# Designing a minibinder against a Paenibacillus DUF1292 protein

The target was a DUF1292 domain-containing protein from Paenibacillus.

Target sequence: MNDNLVPVPLERLKETFGNEIELVAEDGRPEVYEIKAEFQLGPHVYASLQSAAMAKEQEVELFRVILSDSGEPQLETIEDDEEWELAAEAYDDLLFAGDEMP

Starting binder: SNYSRISAEVEELENGLYARVDYYQVKDGNLYRYIYRFLAYADENGNVKYYKQLSAELNGEPIDREFPEKYVEKLLQKLTRIYRRLLKKRKQ

Co-folded model of the target and the binder:
Amino acid sequence: MNDNLVPVPLERLKETFGNEIELVAEDGRPEVYEIKAEFQLGPHVYASLQSAAMAKEQEVELFRVILSDSGEPQLETIEDDEEWELAAEAYDDLLFAGDEMP
Amino acid sequence: SNYSRISAEVEELENGLYARVDYYQVKDGNLYRYIYRFLAYADENGNVKYYKQLSAELNGEPIDREFPEKYVEKLLQKLTRIYRRLLKKRKQ
């Protein structure tokens, strides 16, 4: 059964951070990412983020969104490739769910 | 209730890529399934940069409809992601 196939849009990251967030890379350098979407998919919340460099390569990064003890949203890496792919496909469903159908 | 989904498959051909894109919509209890088929091309970095539409169908019936320009950039991004996954799996 595919109980987690329908993403539900959320706005908690944008309400907290606006349209962009800075992430610190492993080398310590900050990089600005646009928050492309946040959505519930089954038991998990995901966000898709994109830097300008990633946009040039037609890439997007997916993170799990969790709440800190204070209730502030935080991003967590998705280590499982299958989970990452499911989140990416759900993001695509949101991208193509517009007024005008393809 | 109303919802939509999009899926795609990419297959390498001798001189290009074949892409099948299924857009599935349920609206007011009615099922609308669009299938678009494209001949597509990737650059040396694996980015799908251009395409030529081969066909379109609605619920199994051929239709004279072009894939909307509004969604082309999003389509190319999706095809690129799928193609790159195929390339990674073949290295395994």

All structures and binding effects described here came from computation rather than measurement.

## Round 1: R84H

The binder's helical R84 formed salt bridges with target E57 and E59 and hydrogen-bonded to the E57 backbone. Histidine left predicted affinity essentially unchanged and was not kept. It made no lasting target contact, suggesting that those bridges contributed little.

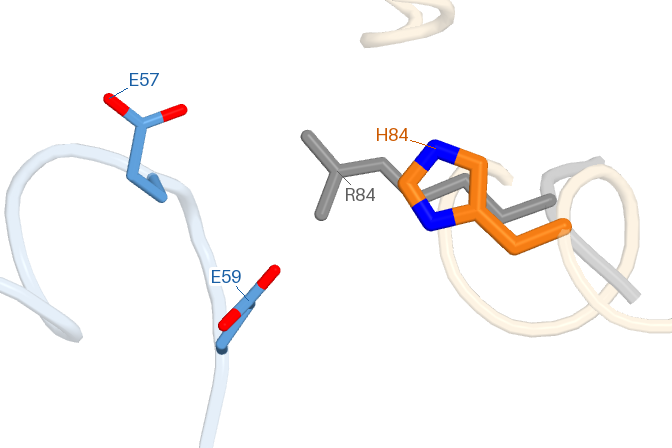
R84H near target E57 and E59, with the old side chain gray, the new one orange and target residues blue. Dashes in these pictures mark polar contacts in a single prediction; the text goes by what most predictions agree on, which may be fewer bonds.

## Round 2: Y23L/P68G

On the binder's second strand, Y23 lay against target F96, M101 and P102, while loop residue P68 touched P102. The double mutant was a better predicted binder and became the working design. L23 retained F96 and P102, and G68 made a backbone-to-backbone hydrogen bond with P102. Either mutation may have helped accommodate the target's tail.

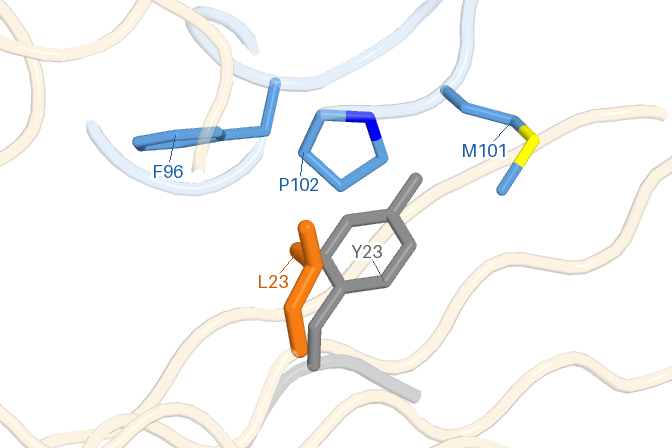
Y23L with target F96, M101 and P102.

## Round 3: L23A

Binder L23 rested on target F96 and P102. Alanine was expected to reduce affinity sharply, so leucine stayed. A23 touched only P102, its methyl group probably too short to reach the F96 ring.

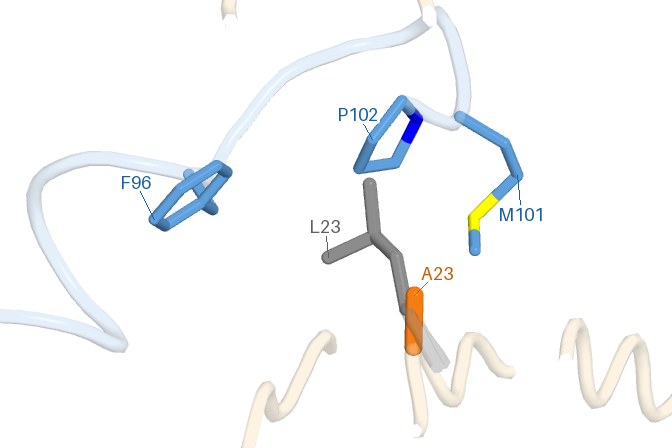
L23A with target F96, M101 and P102.

## Round 4: L23F/K74L

Alongside L23, the binder's helical K74 contacted target F96, and it also packed against L95 and hydrogen-bonded to its backbone. This pair was expected to be a weaker binder and was dropped. F23 lost F96, while L74 kept the packing without the hydrogen bond. Either loss could have been responsible.

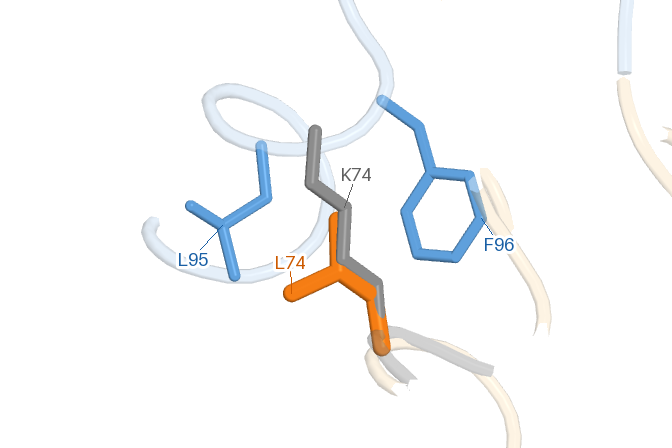
K74L with target L95 and F96.

## Round 5: Y71V

Y71, in the binder's helix, packed against target F96 and P102. Valine gave a poorer predicted binder and was set aside. V71 reached only P102. Binder L75 picked up contact with F96, but apparently could not substitute for the aromatic ring.

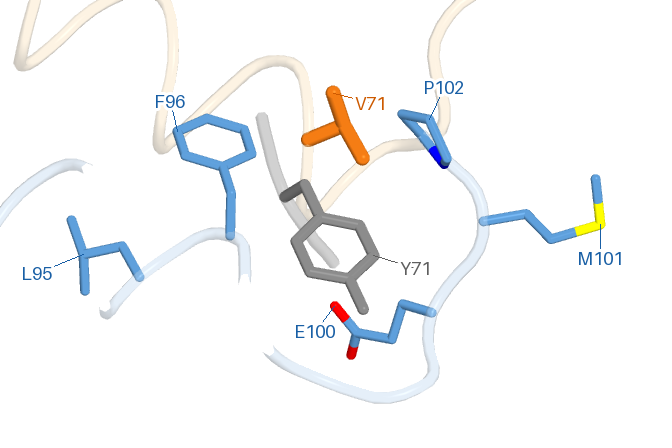
Y71V with target L95, F96, E100, M101 and P102.

## Round 6: N47V

On the binder's fourth strand, N47 hydrogen-bonded to the backbone of target K56 and touched E57 and Q58. Valine was expected to enhance affinity and joined the working design. It kept the packing but gave up the hydrogen bond. The contacts did not explain the gain, though valine's preference for strands may have helped.

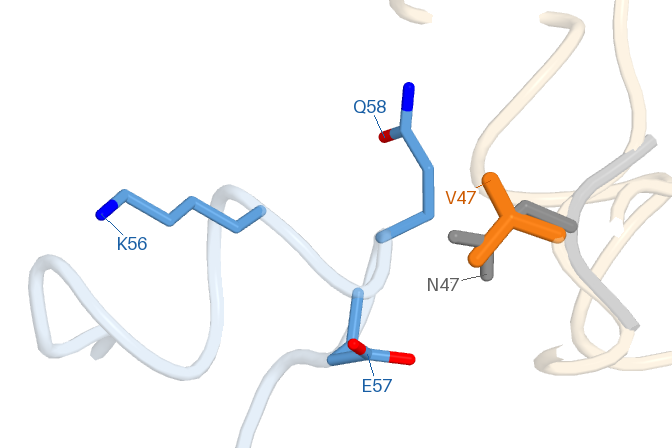
N47V with target K56, E57 and Q58.

## Round 7: Y71V

With V47 in place, binder Y71 touched target F96 and P102 and hydrogen-bonded to the E100 backbone. This time the valine mutant was expected to be a much weaker binder, and tyrosine remained. V71 again held only P102, and binder F67, G68 and K70 also lost contacts. The tyrosine seemed to help position the whole tail.

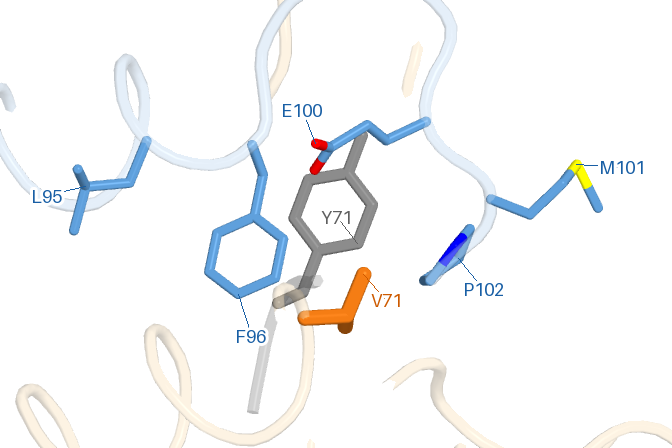
Y71V with target L95, F96, E100, M101 and P102.

## Round 8: Q77V

The binder's helical Q77 lay against target Q58 and V60. A large drop in predicted affinity ruled out valine. V77 kept only Q58, and binder L23 lost F96. A short, beta-branched side chain may have suited neither the helix nor the gap to the target.

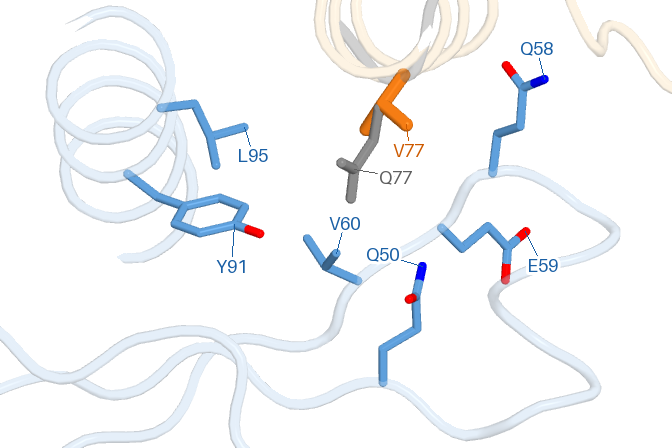
Q77V with target Q50, Q58, E59, V60, Y91 and L95.

## Round 9: I6Q/K27S

Binder I6, on the first strand, packed against target D92 and F96 and made a backbone hydrogen bond to D93. K27, on the second, bonded to the backbone of target D99. The combination was a far poorer predicted binder and was discarded. Q6 added hydrogen bonds to E89 and D93, while S27 lost steady contact. Placing a polar group beside F96 or removing a positive charge could each have been costly.

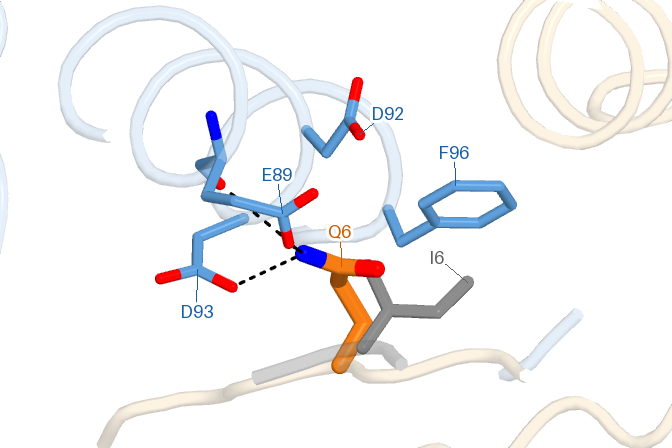
I6Q with target E89, D92, D93 and F96.

## Round 10: N45K

Binder loop residue N45 only grazed target E57. Lysine made no appreciable difference to predicted binding, so the working design stood. K45 did form a salt bridge with E57, but ion pairs between flexible loops often yield little in water.

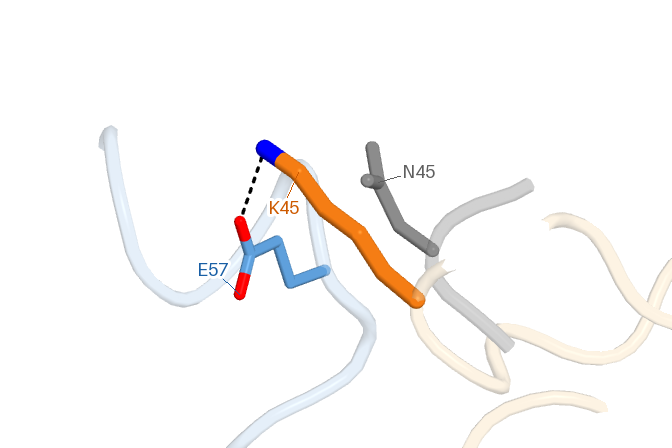
N45K with target E57.

## Round 11: L23Y/Q77F

Binder L23 contacted target F96 and P102, and Q77 contacted target Q58 and V60. Installing both aromatic residues was expected to reduce affinity, and neither was retained. Y23 kept its packing and bonded to the F96 backbone, while F77 gained a backbone bond to Q58 but lost V60. Binder S4, Y34 and G68 lost tail contacts, perhaps because the added bulk shifted the fit.

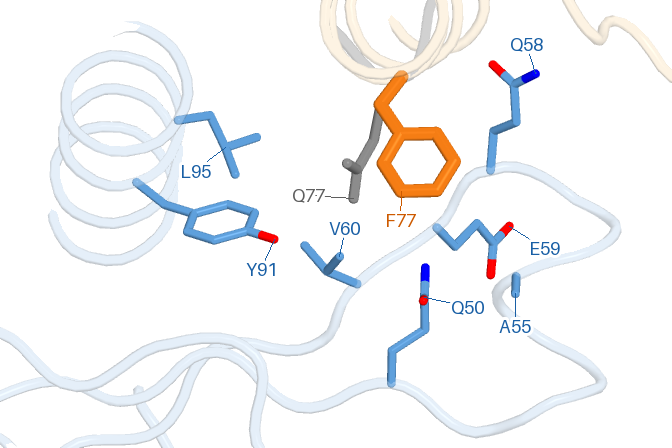
Q77F with target Q50, A55, Q58, E59, V60, Y91 and L95.

## Round 12: Q77K

Here lysine replaced binder Q77, the neutral neighbor of target Q58 and V60. The result was a much poorer predicted binder and was abandoned. No reliable bound arrangement emerged, leaving the cause uncertain. Positive charge evidently did not help everywhere on this acidic target.

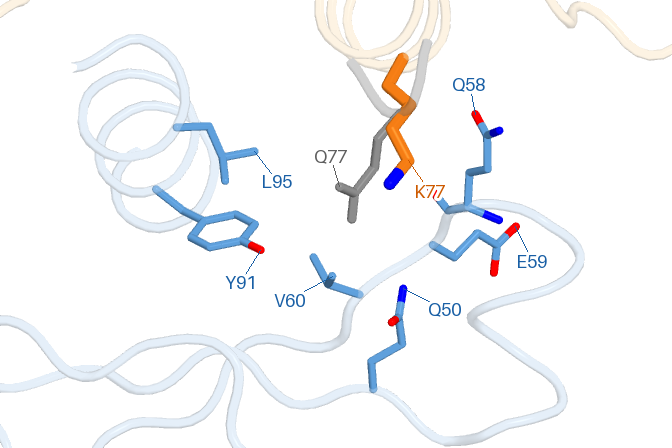
Q77K with target Q50, Q58, E59, V60, Y91 and L95.

## Round 13: K27E/R85Y

Binder K27 bonded to the backbone of target D99, and helical R85 formed a salt bridge with target E85. These mutations were expected to reduce affinity greatly and were not adopted. E27 had no stable partner, and Y85 merely brushed E85. Losing two positive charges while adding a negative one probably suited the acidic surface poorly.

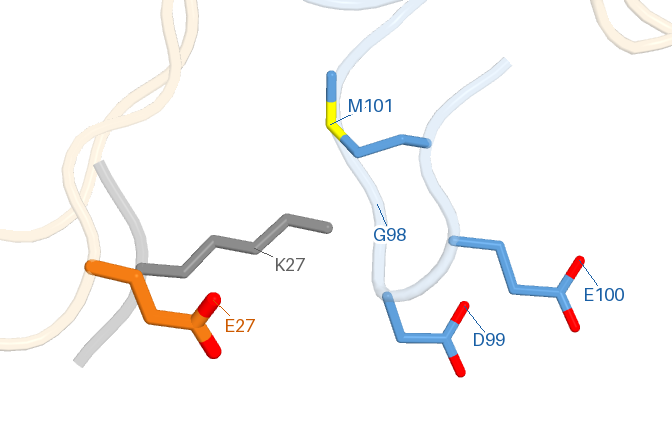
K27E with target G98, D99, E100 and M101.

## Round 14: Y71D/Q77M

Binder Y71 engaged target F96, E100 and P102, while Q77 met target Q58 and V60. The double mutant was expected to be a far weaker binder, leaving the working design unchanged. D71 touched only F96, and M77 skimmed Q50, Q58, V60 and Y91. Both positions had proved sensitive alone, so either could have accounted for the loss.

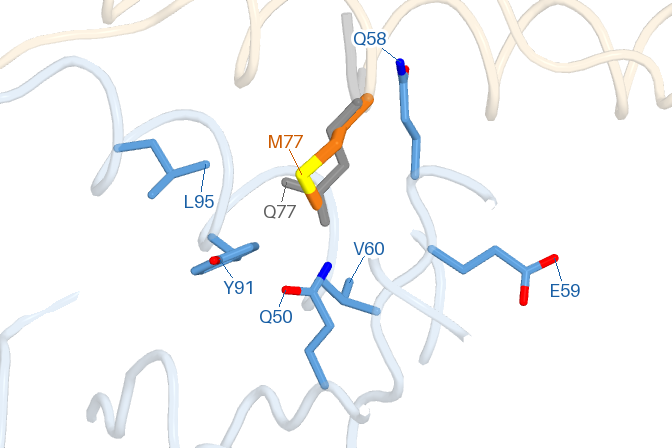
Q77M with target Q50, Q58, E59, V60, Y91 and L95.

## Round 15: L23I

Binder L23 still sat against target F96 and P102. Its isomer isoleucine made a better predicted binder and was carried forward. The partners were unchanged, so the advantage may have come from a closer fit or from beta-branching that suited the strand.

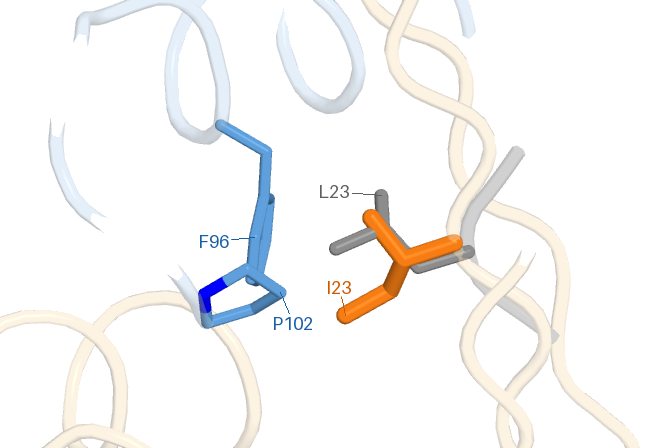
L23I with target F96 and P102.

## Round 16: R65G/G68P

In the loop before the binder's helix, R65 touched target M101 and bonded to the backbones of M101 and P102, while G68 shared a backbone bond with P102. Predicted affinity fell steeply, and both mutations were rejected. G65 lost steady contact, and P68 only packed against P102. Proline has no amide hydrogen to donate and glycine no side chain, so both may have loosened the hold on the tail.

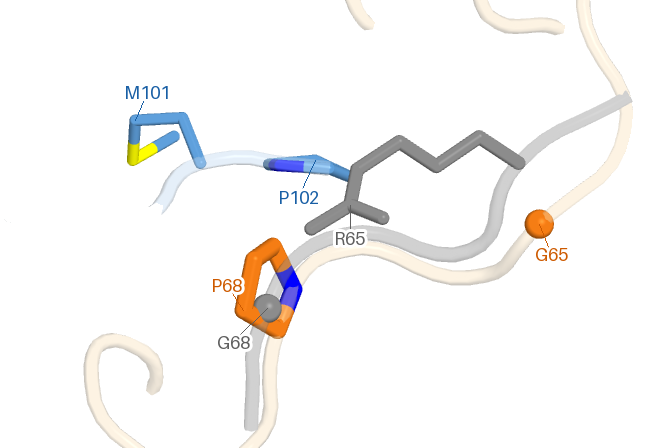
G68P and R65G with target M101 and P102.

## Round 17: Q25K/N45K

On the binder's second strand, Q25 bonded to the backbone of target F96 and touched P102, while N45 grazed target E57. The pair was expected to be a stronger binder and became the working design. K25 added a bond to the G98 backbone and K45 bridged to E57, although binder S4 and K27 lost hydrogen bonds. Because N45K alone had been neutral in an earlier background, K25 was the likelier contributor.

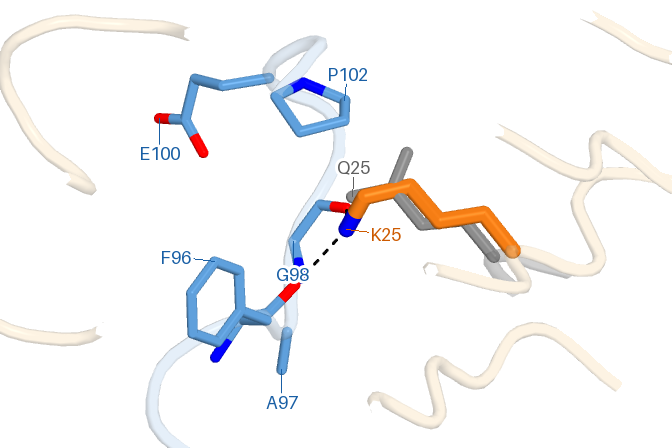
Q25K with target F96, A97, G98, E100 and P102.

## The final design

The best design carried Y23I/Q25K/N45K/N47V/P68G. It was a far better predicted binder than the start, with a confidently modelled interface.

Final binder: SNYSRISAEVEELENGLYARVDIYKVKDGNLYRYIYRFLAYADEKGVVKYYKQLSAELNGEPIDREFGEKYVEKLLQKLTRIYRRLLKKRKQ

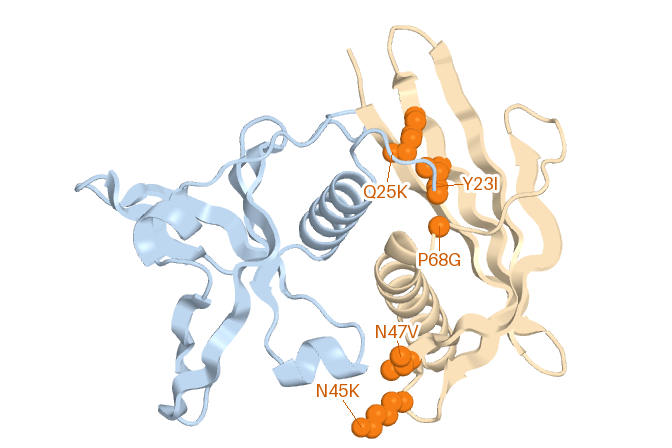
The final complex, with the target pale blue, the binder pale orange and side chains that differ from the start as orange spheres.

## What the target wants

The predictions favored a hydrophobic cradle for target F96, M101 and P102, built from binder I6, I23, Y34, Y36, F67 and Y71. Position 23 did best with a medium-sized aliphatic residue, especially isoleucine, and position 71 with tyrosine. Around this cradle, the favored design had K25, R65 and K74 donating hydrogen bonds to the target's backbone, with glycine at 68, though none of these was tested alone.

Near target Q58, the predictions preferred valine at binder position 47 and glutamine at 77. Binder K70, K78, R81 and R85 complemented target E100, D92 and E85, but salt bridges from positions 45 and 84 appeared to matter little.

The models argued against shrinking binder residues 23 or 71 and against replacing Q77. Less certainly, since these came from paired mutations, they disfavored aromatics at 23, a polar residue at 6, and removing the basic side chains at 27, 65, 74 or 85.